Designing a minibinder against a DUF86 domain-containing protein

The surface this binder covers is a mostly helical face of a DUF86 domain-containing protein from Enterobacterales, where greasy side chains lie among charged and polar ones. The binder, 87 residues long, lays two helices across it. Every structure here is a prediction, and every verdict on binding is computed from those structures, not measured.

The target: MSKTEVKVLVDNILSSARKCEIYMEGLEQIDFNCDVKTQDSVLMNLIVIGEQATKVMAYHPDFVEANKQIPWAQIRGLRNRVAHGYFDVDLGTIWNTVKDDLPSLITMLENPNYPQLDQEQPEPK

The starting binder: SIEEILEEIIEIFEEIMEVLEPMMEAVEEMMDDLYEEIESLSSDDDEREEIEEEAEELLQILLYLFSMYRQTKNKKKSVERQLKALQ

A model of the two together, with the target as the first chain:
């Protein structure tokens, strides 16, 4: 394959999403609001998540078609919204994204539908 | 006075952030243009792979600029706290 395999891109999204959960593990929102290092680490990983989703959409439209339940456009928008919203970053919104949105994203991407492009099935005629 | 110096430092940080903002926006736009180009290409590996490498380079530039922006903003906030403590 001449382009990055979709499994690698999905694994990168999962890795970054799980890092965000680990970084915030055991924190209250007030702790997060005062922890600039954790904030920056989470923001950088959210940009990476959005970028990897953008690559999935650009490189593997068949995978996107097979996985319409995943909100690809919303995930893609994370890159621009985090980087674009840096003047106006609402720490509460970032907190809620990690707490409310990433767990369901992780669940959906742990067992996605892979199109069978390389497998030949025995076919009755 | 120390207060005046801190105020000038804050203004310098604001000026740096104002320079970084349009640079990040330009990089984002360039990346989006490259992804549109990739979506329109056939699976001809030579052209596609080069554009994918360029988009990856732009991502690294965006992450660097974002890191610089965040560091500047956090330093500005630190100086603002020092200024408030003197008042």
């Amino acid at each position: 394959m001449s382009k990055t395999e979709v499994k690698v891109l999905v694994d990168n999204i999962l890795s970054s999403a799980r890092k965000c959960e680990i970084y915030m593990e055991g924190l209250e929102q007030i702790d997060f609001n005062c922890d600039v290092k954790t904030q920056d680490s989470v923001l950088m990983n959210l940009i990476v998540i959005g970028e990897q989703a953008t690559k999935v959409m650009a490189y593997h439209p068949d995978f996107v078609e097979a996985n319409k339940q995943i909100p690809w456009a919303q995930i893609r928008g994370l890159r621009n919204r985090v980087a674009h919203g840096y003047f106006d970053v609402d720490l509460g919104t970032i907190w809620n994204t990690v707490k409310d949105d990433l767990p369901s994203l992780i669940t959906m991407l742990e067992n996605p539908n892979y199109p069978q492009l390389d497998q030949e099935q025995p076919e009755p005629k | 006075s120390i207060e005046e110096i801190l105020e000038e430092i804050i203004e310098i940080f604001e000026e740096i952030m104002e320079v970084l903002e349009p640079m990040m926006e330009a990089v984002e736009e360039m990346m989006d243009d490259l992804y549109e180009e990739i979506e329109s290409l056939s699976s001809d590996d030579d052209e596609r792979e080069e554009i994918e490498e360029e988009a990856e380079e732009l991502l690294q530039i965006l992450l660097y600029l974002f890191s610089m922006y965040r560091q500047t903003k956090n330093k500005k906030k630190s100086v603002e706290r020092q200024l408030k403590a003197l008042q």

Each variant is made from the baseline, the best design so far, and compared with it. Changes are always in the binder.

Is predicted binding impaired by N74->D? No, it is preserved, and the baseline stays. Like the asparagine, the aspartate rests against target V36 from the second helix. It also brings a negative charge near target D40, and binder E28 loses a hydrogen bond to target H84, at no apparent cost.

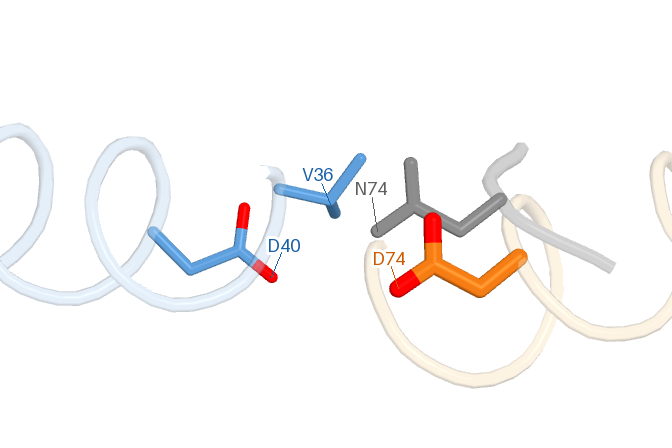
N74->D beside target V36 and D40, with the old side chain gray, the new one orange and the target's residues blue. Only one of the repeated predictions is pictured each time, with dashes for its possible hydrogen bonds; the text follows the consensus of the predictions, so the two can differ.

With D32->W + L63->W + Y69->I, is modelled binding tightened or loosened? Greatly loosened, by the look of it. In the baseline, D32 forms a salt bridge with target R79, L63 lies against target M44 and I47, and Y69 meets target Y86. The variant has no reliable placement on the target. A lost charge pair or crowding by tryptophan could be responsible, but we cannot separate the changes.

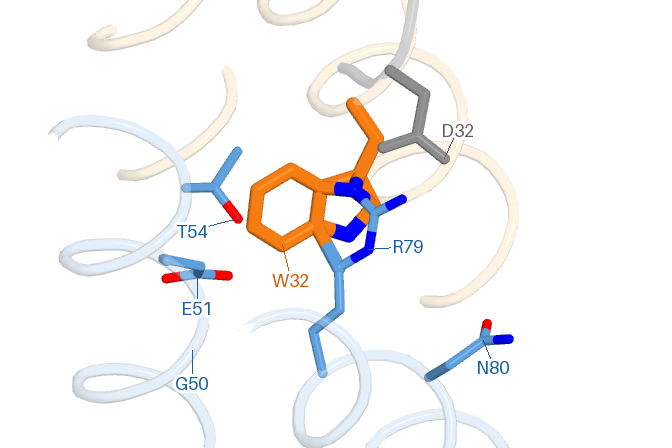
D32->W with target G50, E51, T54, R79 and N80.

Should we expect E21->W + K73->I to bind worse than the baseline? No, about the same, so it is set aside. Position 21, on the first helix, trades target Y86 for H84 and F87. K73 has no steady partner, and its replacement only grazes target F87. Extra greasy surface at this edge seems to buy little.

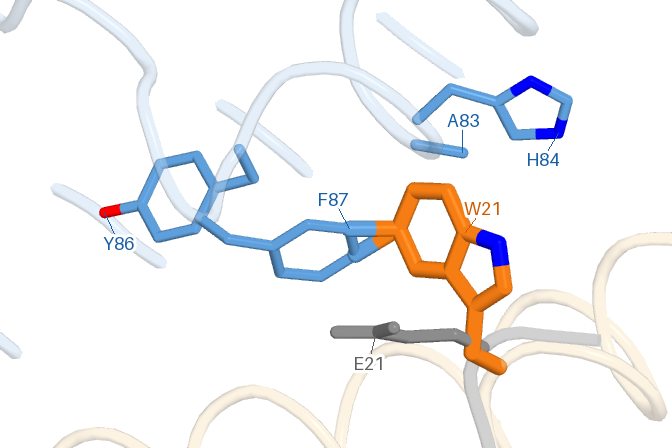
E21->W with target A83, H84, Y86 and F87.

Might the L63->G variant be expected to bind more poorly? Yes, far more poorly. Glycine removes the side chain that covers target M44 and I47, and the complex can no longer be modelled with confidence. The likely cause is lost hydrophobic packing, perhaps compounded by glycine's tendency to destabilize helices.

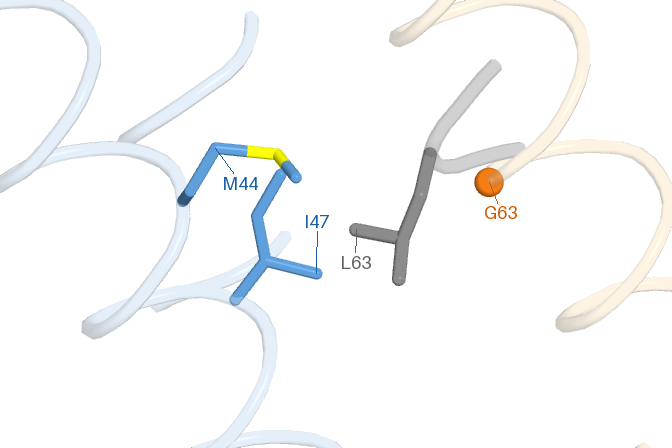
L63->G with target M44 and I47.

Does R48->Y + N74->H impair predicted binding? Not at all; it is enhanced, and this becomes the baseline. R48 only brushes the target, whereas the tyrosine settles against target S2 and K3. The histidine keeps target V36 and adds a hydrogen bond to D40. Binder E52 also gains hydrogen bonds to target T4, and binder L63 reaches target V48. Either change, or both, could be helping.

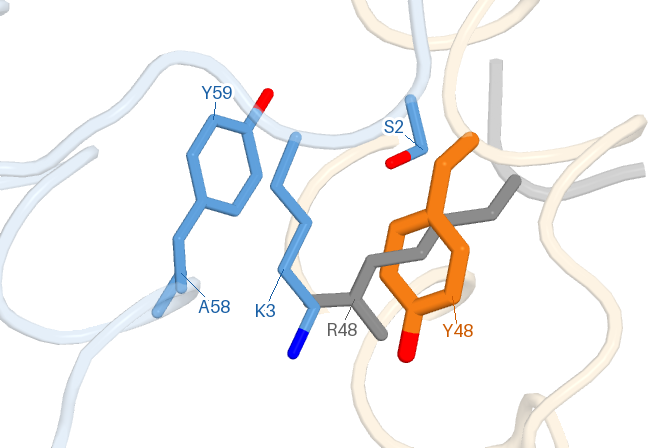
R48->Y with target S2, K3, A58 and Y59.

Does L59->F tighten or loosen binding in the model? It tightens it, and we carry the change forward. The leucine, on the second helix, touches target E51; the phenylalanine keeps that contact and extends to target I47 and V48. The larger ring probably covers this greasy patch more fully, outweighing a few contacts lost elsewhere.

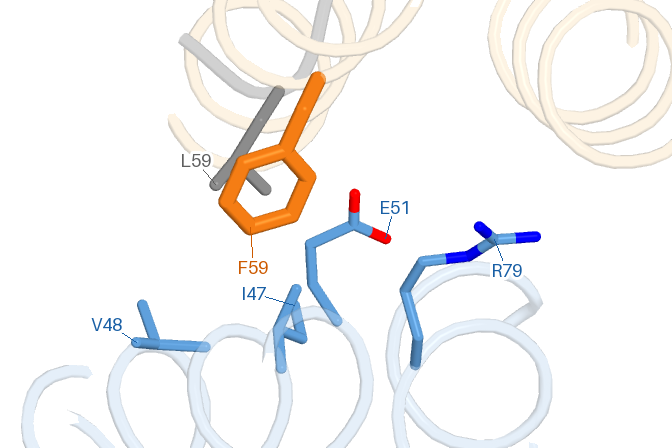
L59->F with target I47, V48, E51 and R79.

Should E28->Q + E56->Y + F66->L be predicted to bind worse than the baseline? Yes, worse. Position 28 gives up its hydrogen bond to target H84 and moves toward R79 and A83. Position 56 loses its salt bridge with target K55 and finds no replacement. The leucine at 66 keeps target L43, M44 and I47 but exchanges V82 and A83 for F87. The broken salt bridge is a plausible cause, though untested alone.

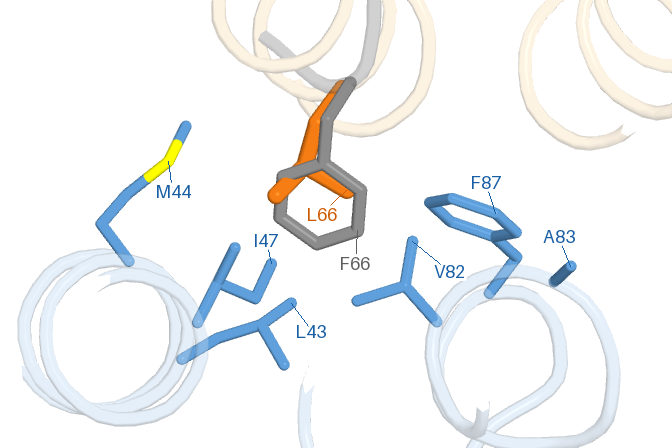
F66->L with target L43, M44, I47, V82, A83 and F87.

Might we expect poorer binding from E28->A + D44->E? No, it should be similar, and the baseline stands. The alanine loses the hydrogen bond to target H84 and only skims R79 and N80. Binder position 44, in a loop, goes from grazing target M1 to having no steady partner. Neither original side chain appears essential.

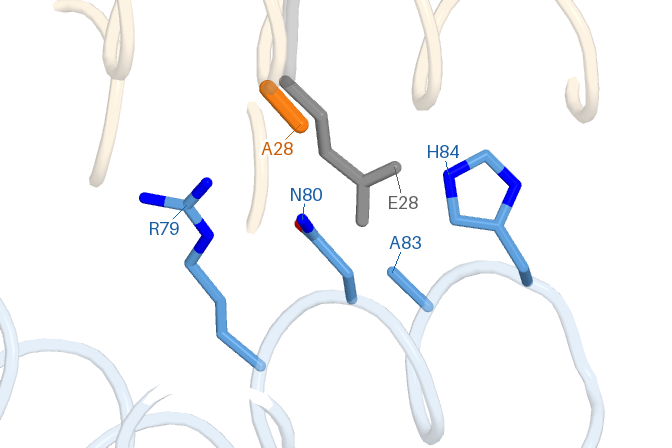
E28->A with target R79, N80, A83 and H84.

Is computed binding impaired by E39->D + L63->D? Yes, severely. The shorter acid at 39 no longer reaches target A58, and the aspartate at 63 keeps target M44 but loses I47. Burying a charge against greasy residues is costly, which, together with the glycine result, makes 63 the likelier culprit.

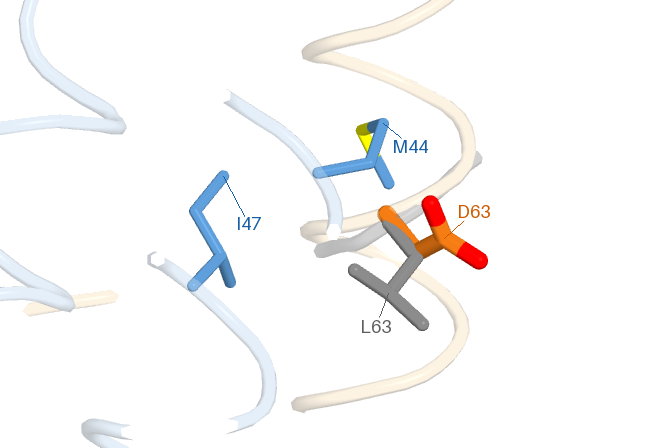
L63->D with target M44 and I47.

With L62->F, is predicted binding tightened or loosened? Seemingly neither, so the leucine stays. The ring keeps target A83 and trades R79 for I47, while binder L63 loses its own contact with that isoleucine. One salt bridge appears elsewhere and another disappears. Added bulk here seems merely to redistribute contacts.

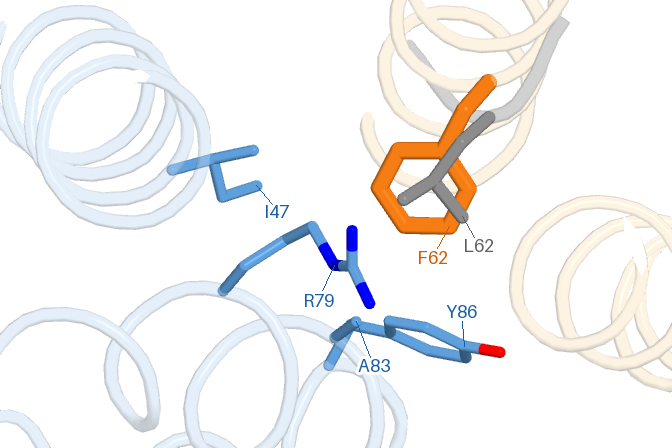
L62->F with target I47, R79, A83 and Y86.

Should the E28->N variant be expected to bind worse than the baseline? No, about the same, and it is not kept. The asparagine stays against target N80 and hydrogen-bonds to R79 instead of H84. As the alanine suggests, this first-helix position does not depend on its charge.

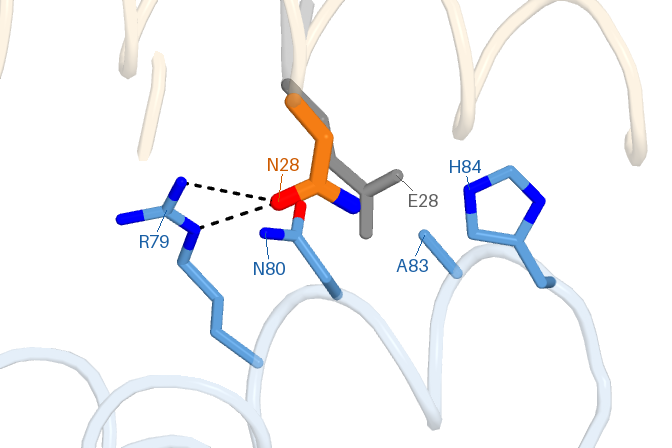
E28->N with target R79, N80, A83 and H84.

Might E52->K be expected to bind more poorly? No, it should bind better, and it becomes the baseline. The lysine still lies against target Y59 but gives up the hydrogen bond to the backbone of target T4. Farther along, binder M24, F66 and Y69 gain contact with target Y86, while contacts with target H84 and A83 are lost. The local contacts do not explain the gain.

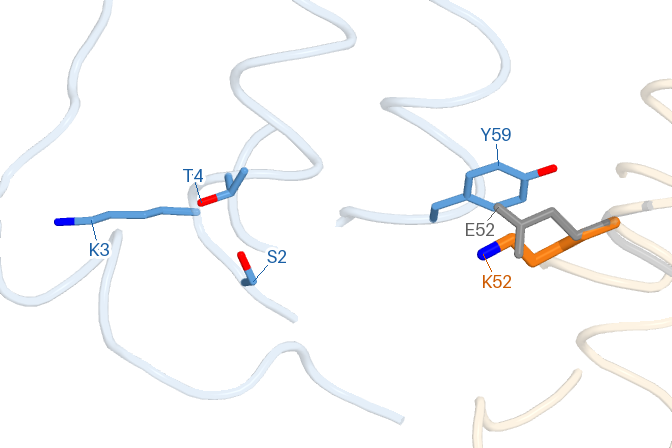
E52->K with target S2, K3, T4 and Y59.

Is modelled binding impaired by E21->Q + F66->L + Y69->K? On the contrary, it is enhanced, and all three go forward. Position 21 leaves target F87 to hydrogen-bond with the backbone of A83. Position 66 keeps target M44 and I47, exchanging L43 and Y86 for V82. Position 69 trades aromatic packing on target Y86 and F87 for a salt bridge with D88. The binder shifts, and its E28 pairs with target R79. Since F66->L appears in both a losing and a winning combination, the credit belongs to the set.

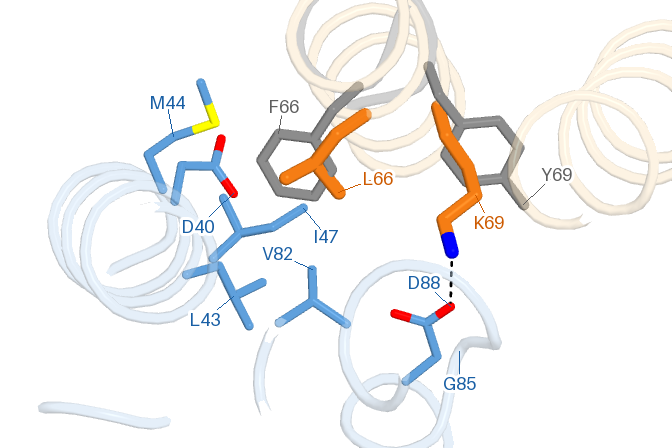
F66->L and Y69->K with target D40, L43, M44, I47, V82, G85 and D88.

Does F59->K tighten or loosen predicted binding? It loosens it drastically. The ring that covers target I47, V48 and E51 is gone, and no dependable binding arrangement emerges. Lysine might seem a natural partner for target E51, but the greasy neighbors apparently matter more.

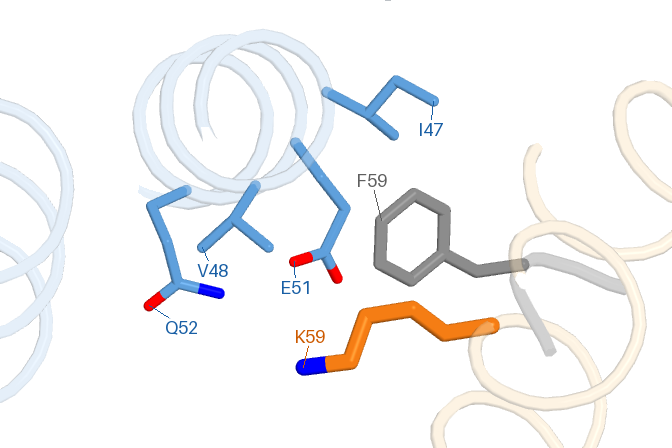
F59->K with target I47, V48, E51 and Q52.

Should we predict worse binding for E18->I than for the baseline? Yes, worse, so it is dropped. Neither side chain makes steady contact with the target from this spot on the first helix. Binder E39 loses touch with target A58, but the contacts offer no clear explanation.

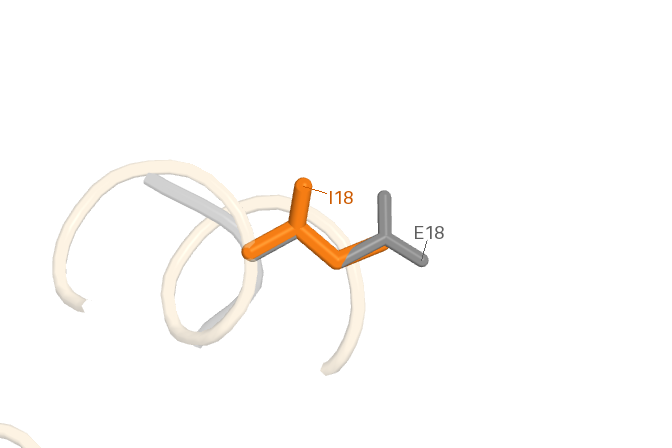
E18->I, with no target residue close enough to draw.

Might I2->E + S78->A be expected to bind more poorly? No, binding should be similar, and the baseline is unchanged. Both positions, one on each helix, lack steady target contacts before and after. Binder L63 loses contact with target M44, with no evident penalty.

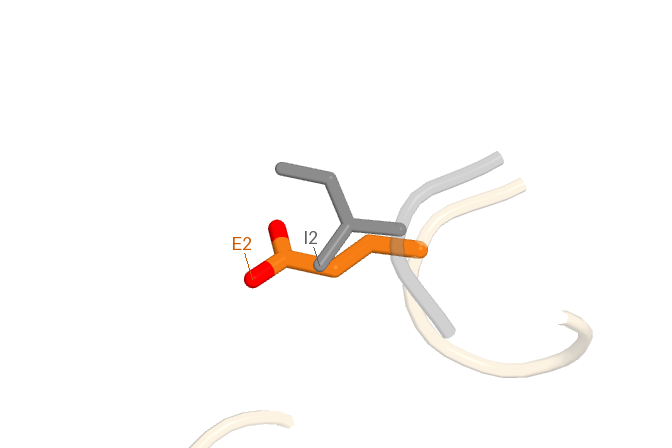
I2->E, with no target residue near enough to show.

The best design therefore carries E21->Q + R48->Y + E52->K + L59->F + F66->L + Y69->K + N74->H. It is predicted to bind far better than the starting binder, with a confidently modelled interface.

Its sequence: SIEEILEEIIEIFEEIMEVLQPMMEAVEEMMDDLYEEIESLSSDDDEYEEIKEEAEELFQILLYLLSMKRQTKHKKKSVERQLKALQ

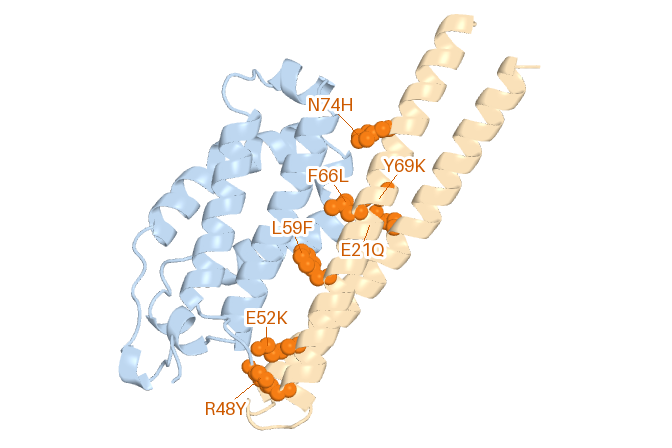
The final complex, with the target pale blue, the binder pale orange and side chains that differ from the start as orange spheres.

So what does this target want? The predictions favor a hydrophobic center on the binder's second helix: phenylalanine at 59 over target I47 and V48, leucine at 63 against target M44, and leucines at 62 and 66 covering target I47, V82 and A83 between them.

Around that center, the favored design matches charges: binder D32 with target R79, E56 with target K55, K69 with target D88, and R70 with target D40. Binder Y35 hydrogen-bonds to target E51, H74 to target D40, and Q21 to the backbone of target A83, while lysine is preferred to glutamate at 52. Most of these polar contacts are not tested individually, and position 28 tolerates alanine or asparagine.

Above all, the predictions argue against a charge at 59 or glycine at 63, and, less directly, against aspartate or tryptophan at 63. They give no reason to add greasy side chains at 18, 21 or 73, away from the center.